Interviewer: This site on an SRPBCC domain-containing protein presents greasy side chains across loops, strands and a helix, with arginines at the rim. How does a small helical binder cover that mixture?

The target sequence: MPRPFWSSGIASGPGSESPSPPPPPPPPTRSERVLGHRLTSEIEIEAEAERVWAILTDFGAYPEWNPFVRAIEGALAPGARLAVLLQPSGTRAMAFRPTLQVVEAPRELRWLGRVLMPGIFDGEHRFVIEVLGAGRLRFEQSERFSGILVPFMRRSLDRDARRGFAEMNAALKARAEGGAGTA

The starting binder, 71 residues long: DKELDKLFKDLKDLIQKHIKDMDPEERKAVLKLYRKVLKAKEIDDDDDRFAALEKIAKNFRDEASDYYANQ

Predicted starting complex, target first:
């Protein structure tokens, strides 16, 4: 239940027990500003890897379930240029044209987006399915941002991407587990 | 500031490397970015300069998004 860490002073609603929120992450070091920025998320899903892979790669169905990657079009093949519409909650929709780099069924889907040219604002988006046992897996979604403009956008990237990843991860889990039928 | 000077030099070098491969709209956007970044470099106050660069970066992303949406 990852709500924003900000809380009492402004937020309504007294808590019952008052768990202390974790401290905010430290500010980025100088090296992090120069080398780029990486965000990662994960969720455990009770489903077969092939089921999750089928949902993840059925690009045409994304508008039906994905609250973060609102639309995606293109061939499911390395080298294909995709059309992607992202909209983290609370933000404007953003269009971009990444290139698929890895399509490794049922384990990894990865694309690379560049804003106009390499090195200004690049994003490598990665989905990884790790089997943990029969009918149980870990889904990882991550992004490595790099480029000259990244240091100046770090706070908004942290907030918006973390929220988008978490919302997509939960939606994928719900779709994969909801179609499993009787357990 | 040495790190900022390097970043600005790196932007110039990246543009020179890639500009011939860009279509006219992409080239126009990248050169506009470069001019804005150079102007922001002239801001003496560190906090004001960072805020200007934040705005420049967000506007560039938004402009690129509009470009891609119209492709």
């Amino acid at each position: 239940m990852p709500r924003p860490f900000w809380s009492s002073g402004i937020a309504s609603g007294p808590g019952s027990e008052s768990p202390s929120p974790p401290p905010p992450p430290p500010p980025p070091t100088r090296s992090e500003r120069v080398l780029g920025h990486r965000l990662t998320s994960e969720i455990e899903i009770e489903a077969e890897a092939e089921r999750v892979w089928a949902i993840l790669t059925d690009f045409g169905a994304y508008p039906e379930w994905n609250p973060f990657v609102r639309a995606i079009e293109g061939a499911l093949a390395p080298g294909a240029r995709l059309a992607v519409l992202l909209q983290p909650s609370g933000t404007r929709a953003m269009a971009f044209r990444p290139t698929l780099q890895v399509v490794e069924a049922p384990r990894e889907l990865r694309w690379l987006g560049r804003v106009l040219m390499p090195g200004i604002f690049d994003g490598e988006h990665r989905f990884v399915i790790e089997v943990l046992g029969a009918g149980r897996l870990r889904f990882e979604q991550s992004e490595r941002f790099s480029g000259i403009l990244v240091p100046f956008m770090r706070r908004s990237l942290d907030r918006d991407a973390r929220r988008g990843f978490a919302e997509m991860n939960a939606a994928l889990k719900a779709r994969a587990e909801g179609g499993a039928g009787t357990a | 500031d040495k790190e900022l000077d390097k970043l600005f030099k790196d932007l110039k070098d990246l543009i020179q490397k890639h500009i011939k491969d860009m279509d006219p709209e992409e080239r126009k956007a990248v050169l506009k970015l470069y001019r804005k970044v150079l102007k922001a470099k002239e801001i003496d106050d560190d906090d004001d300069r960072f805020a200007a660069l934040e705005k420049i970066a967000k506007n560039f992303r938004d402009e690129a998004s509009d470009y891609y949406a119209n492709q």

Designer: It begins with three helices set against that surface. Every structure and binding outcome we discuss comes from computer prediction, not measurement. Each design is compared with the best so far, the incumbent.

Interviewer: First come L7M and E54Q. Binder Leu7, in the first helix, touches target Ile148, and Glu54, in the third, touches target Phe152. With only these swaps, would predicted binding stay the same?

Designer: No, it would increase, and both carry forward. Met7 reaches target Phe152 as well as Ile148, while Gln54 stays against Phe152. A longer, flexible chain and one less charge beside an aromatic ring could each help, but the credit can't be divided.

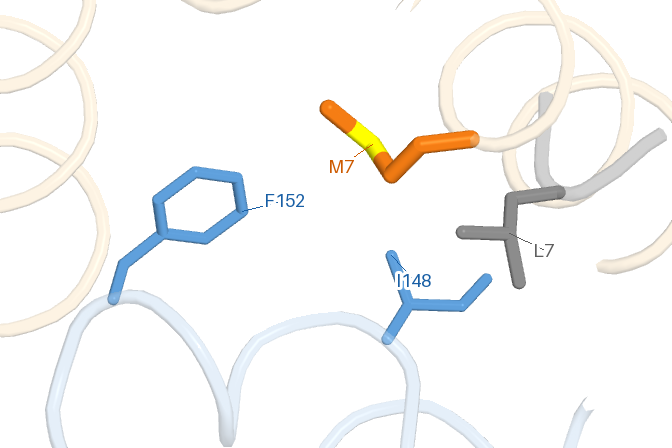
L7M beside target Ile148 and Phe152, with the old side chain gray, the new one orange and target residues blue. The close-ups each come from a single predicted structure, whose polar contacts are dashed; some don't hold up in repeat predictions, and the text doesn't count them.

Interviewer: Binder Ser65, in the third helix, touches target Met94 and hydrogen-bonds to the Ala95 backbone. Does S65V tighten or loosen the modelled complex?

Designer: It loosens it greatly. Valine still meets target Met94 but has no hydroxyl for that bond. Nearby, binder Asp62 loses target Arg92, and binder Ala64 loses target Leu116. The exposed strand edge probably needs a small polar partner.

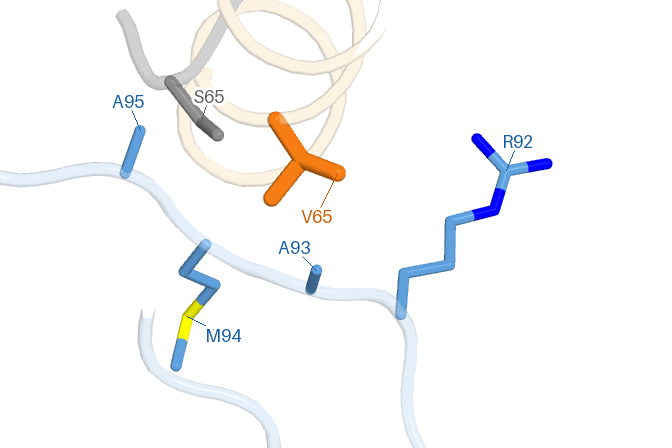
S65V with target Arg92, Ala93, Met94 and Ala95.

Interviewer: L53V and Y68S both sit in the third helix. Leu53 touches target Phe152, while Tyr68 lies across target Ala95, Phe96 and Arg97 and hydrogen-bonds to the backbone of Arg114 and Leu116. What is the predicted effect?

Designer: Decline, and a steep one. Val53 keeps its partner, but Ser68 retains only target Ala95, and the binder shifts. Losing the ring and its far-reaching hydroxyl seems the likelier cause, though neither swap appears alone.

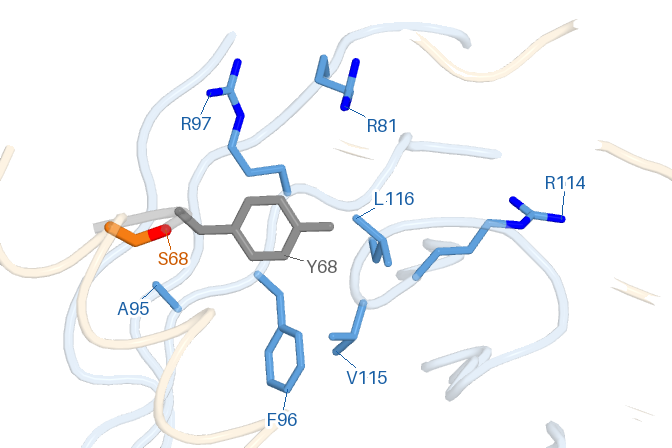
Y68S with target Ala95, Phe96, Arg97, Arg114 and Leu116 among the residues drawn.

Interviewer: Binder Glu26, in the second helix, grazes target Leu116, and Asp66, in the third, forms a salt bridge with target Arg92. Would E26W with D66F leave predicted binding unchanged?

Designer: No, it would fall sharply. Trp26 settles against target Leu116, but Phe66 finds no lasting partner, and binder Leu33 loses target Ile120 and Leu149. The added ring may not repay the lost charge pair and disturbed packing, though either swap could be responsible.

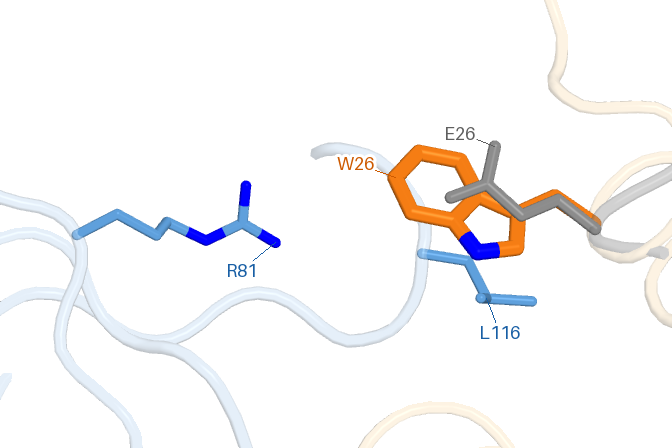
E26W with target Arg81 and Leu116.

Interviewer: Binder Asp62, in the third helix, also rests against target Arg92 in a salt bridge. What does D62E do to the modelled complex?

Designer: It leaves it about as tight, so the incumbent stays. Glu62 keeps the bridge and adds contact with target Met94. A flexible arginine can presumably accommodate either length of acid.

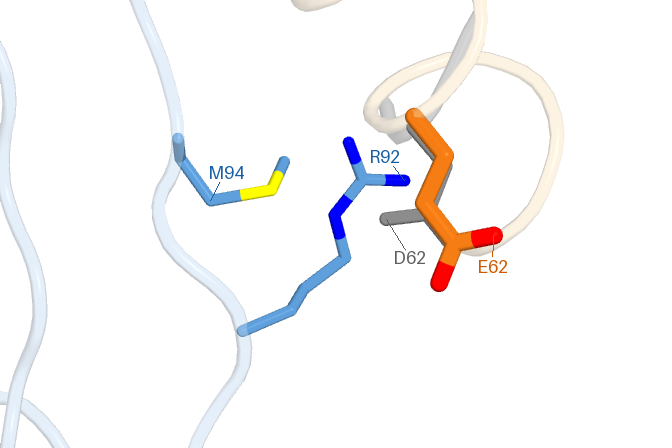
D62E with target Arg92 and Met94.

Interviewer: Binder His18, in the first helix, lies against target Met117 and Pro118. Can you sum up the predicted consequence of H18Y?

Designer: Essentially none, and His18 remains. Tyrosine meets the same target residues, suggesting that either flat ring covers this part of the loop adequately.

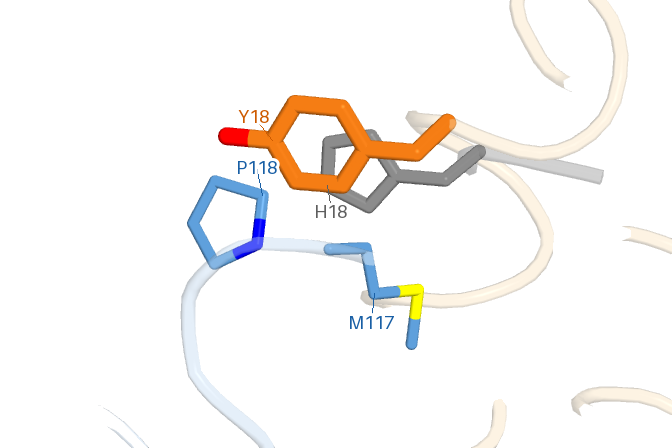
H18Y with target Met117 and Pro118.

Interviewer: Binder Ile15, in the same helix, also contacts target Met117 in the incumbent. If I15N were the only difference, would predicted binding hold steady?

Designer: No, it would drop a long way. Asn15 hardly reaches Met117, and binder Lys6 ends up near target Arg30, a like charge. A polar amide is probably a poor replacement for hydrocarbon against methionine.

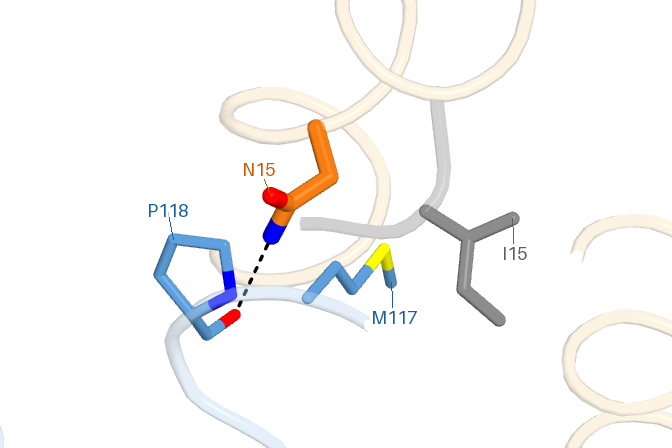
I15N with target Met117 and Pro118, the incumbent laid onto the variant's pose.

Interviewer: Take that same Ile15 against target Met117. Does I15P tighten or loosen the modelled complex?

Designer: It loosens it considerably. Pro15 only brushes Met117, and binder Ala64 loses target Leu116. Proline may distort the helix, but both replacements give up most of the methionine contact, which suggests this position needs nonpolar reach.

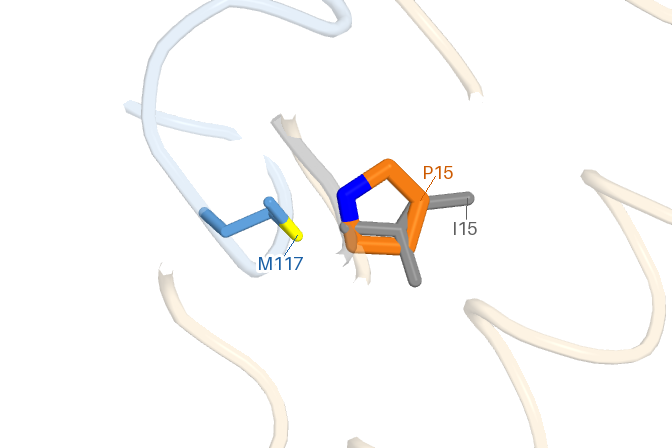
I15P with target Met117, the incumbent laid onto the variant's pose.

Interviewer: Binder Val30, in the second helix, touches target Leu116 and Met117. Ala57, in the third, touches target Leu149 and Met153. What is your short verdict on V30K with A57I?

Designer: A severe predicted decline. The variant has no reliable placement on the target, so its contacts can't be read. Lysine could bring charge into a greasy patch, and isoleucine could crowd a space suited to alanine, but both are conjectures.

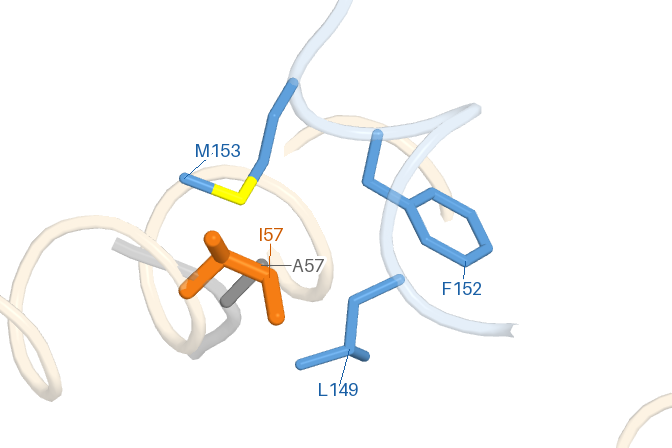
A57I with target Leu149, Phe152 and Met153, the variant laid onto the incumbent's pose.

Interviewer: Binder Phe60, in the third helix, sits among target Val115, Leu116, Ile120 and Leu149. Would F60Y alone leave predicted binding where it is?

Designer: No, it would rise, making this the incumbent. Tyr60 keeps those neighbours and hydrogen-bonds to the backbone of target Val115. Binder Met22 also takes over from Val30 in touching target Leu116. The likely gain is a satisfied backbone group with the aromatic packing preserved.

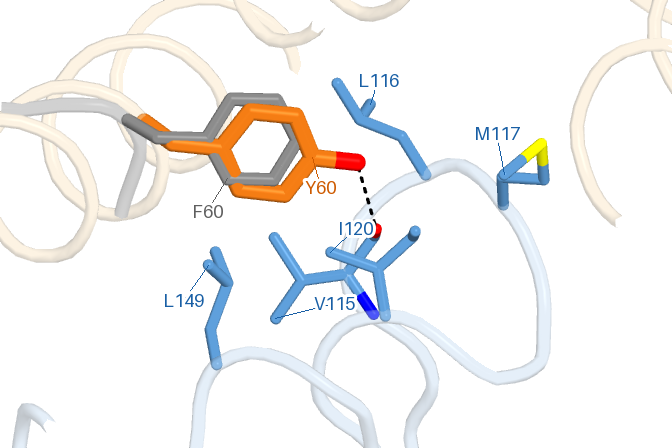
F60Y with target Val115, Leu116, Met117, Ile120 and Leu149.

Interviewer: Next are Q54D and D62S, in the third helix, where Gln54 touches target Phe152 and Asp62 pairs with target Arg92. Is the modelled complex tighter or looser?

Designer: Much looser, with the binder in a different pose. Asp54 now meets target Met117, and Ser62 has no consistent partner. Removing the salt bridge and returning charge to position 54 could both undermine the original placement, and this design can't separate them.

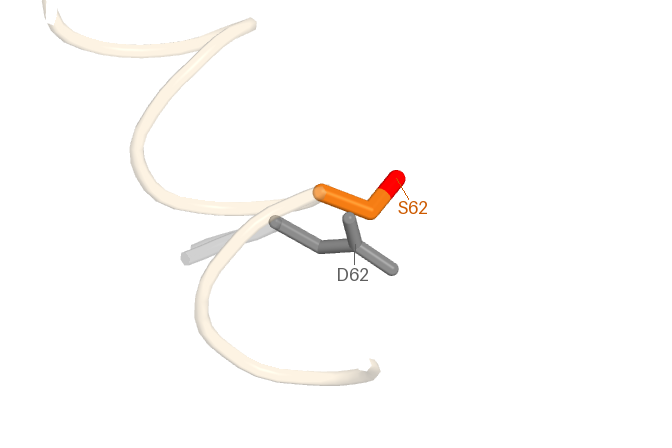
D62S, with the incumbent laid onto the variant's pose and no target residue near enough to draw.

Interviewer: Binder Leu33, in the second helix, contacts target Ile120 and Leu149. Briefly, what is predicted for L33W?

Designer: A large decline. Trp33 keeps those partners, but contacts elsewhere reshuffle, and binder Tyr68 loses its hydrogen bond to the backbone of target Arg114. The bulky ring may push its neighbours out of register, though the contacts don't fully explain so large a drop.

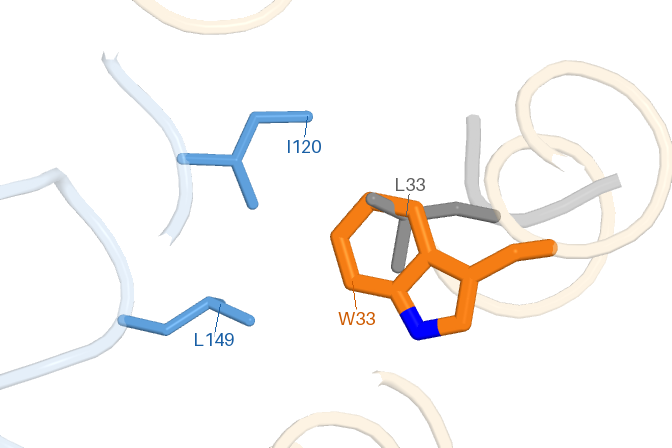
L33W with target Ile120 and Leu149, the incumbent laid onto the variant's pose.

Interviewer: Binder Leu11, in the first helix, rests on target Ile148. With L11Q as the sole swap, would predicted binding be the same?

Designer: No, it would be far weaker. Gln11 hydrogen-bonds to target Ser31 and touches Gly119 and Ile148, but the binder slides, and its Met7 loses target Ile148 and Phe152. The new bond apparently fails to compensate for the displaced nonpolar packing.

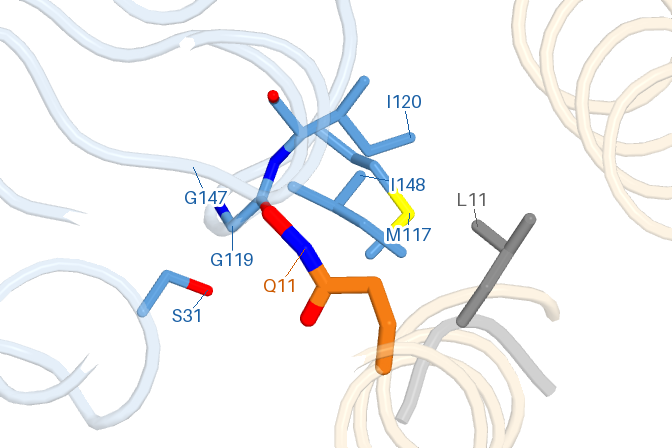
L11Q with target Ser31, Gly119 and Ile148 among the residues drawn.

Interviewer: Binder Arg61, in the third helix, lies against target Met94, Phe121 and Met153. Which way does R61K move the modelled complex?

Designer: It loosens it markedly. The binder adopts another pose, with Lys61 against target Leu35. Arginine's partners here are all nonpolar, and lysine's concentrated charge may suit them less than a flat group with its charge spread out.

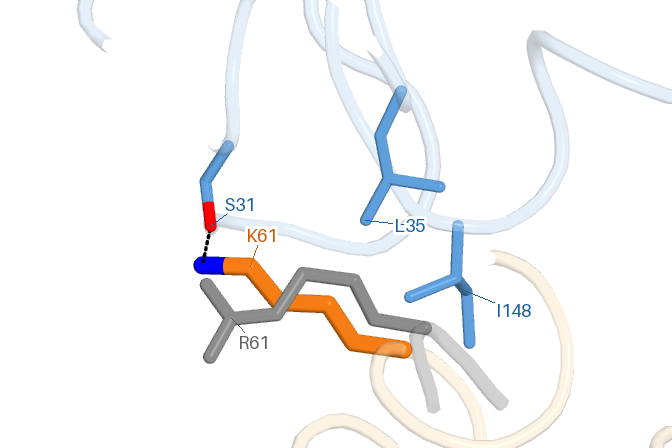
R61K with target Ser31, Leu35 and Ile148, the incumbent laid onto the variant's pose.

Interviewer: Again from Arg61, against target Met94, Phe121 and Met153, what is the prediction for R61M?

Designer: Improvement, and it becomes the incumbent. Met61 keeps target Phe121 and Met153 and trades Met94 for Phe96 and Val115, although binder Gln71 loses a hydrogen bond to target Arg97. Taken with lysine, this suggests the pocket wants a long nonpolar chain and merely tolerates arginine's charge.

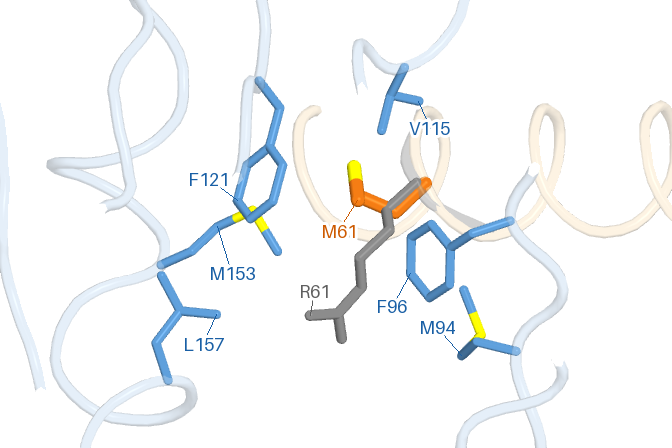
R61M with target Met94, Phe96, Val115, Phe121, Met153 and Leu157.

Interviewer: Binder Lys58, in the third helix, has no lasting contact with the target. Would K58F leave predicted binding as it is?

Designer: Yes, roughly, so the incumbent stands. Phe58 reaches target Met153 and Ser156, and binder Gln54 hydrogen-bonds to the backbone of target Phe152. However, binder Asp66 loses its salt bridge with target Arg92, so gains and losses may cancel.

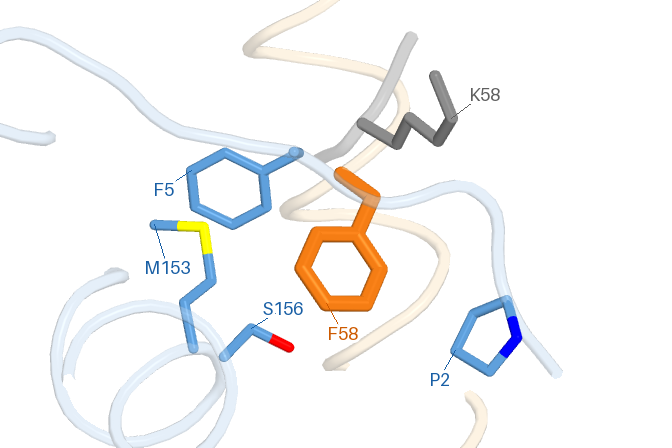
K58F with target Pro2, Phe5, Met153 and Ser156.

Interviewer: Which design comes out best overall?

Designer: The one carrying L7M, E54Q, F60Y and R61M. It is predicted to bind far better than the start, with a confidently modelled interface.

Its sequence: DKELDKMFKDLKDLIQKHIKDMDPEERKAVLKLYRKVLKAKEIDDDDDRFAALQKIAKNYMDEASDYYANQ

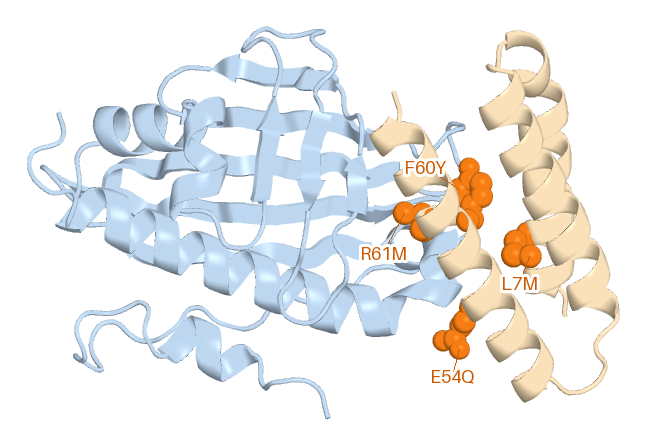
The whole final complex, with the target pale blue, the binder pale orange and side chains that differ from the start as orange spheres.

Interviewer: So what does this target want from a binder?

Designer: The predictions favor a close-fitting nonpolar core. Binder Leu11, Ile15 and Leu33 cover target Ile148, Met117 and the Ile120 and Leu149 patch, respectively, while Met61 fills the pocket by target Phe121. Met7 and Gln54, favored as a pair, flank target Phe152, and binder position 18 accepts histidine or tyrosine.

They also favor hydroxyls that reach the target's backbone, from binder Tyr60, Ser65 and probably Tyr68. At the rim, acids at binder positions 62 and 66 complement target Arg92, though their individual worth is uncertain.

They disfavor amides at binder positions 11 and 15, proline at 15, tryptophan at 33, lysine at 61 and valine at 65, with more tentative warnings against charge at 30 and bulk at 57. Added contacts bring little predicted benefit when they cost the ones already in place.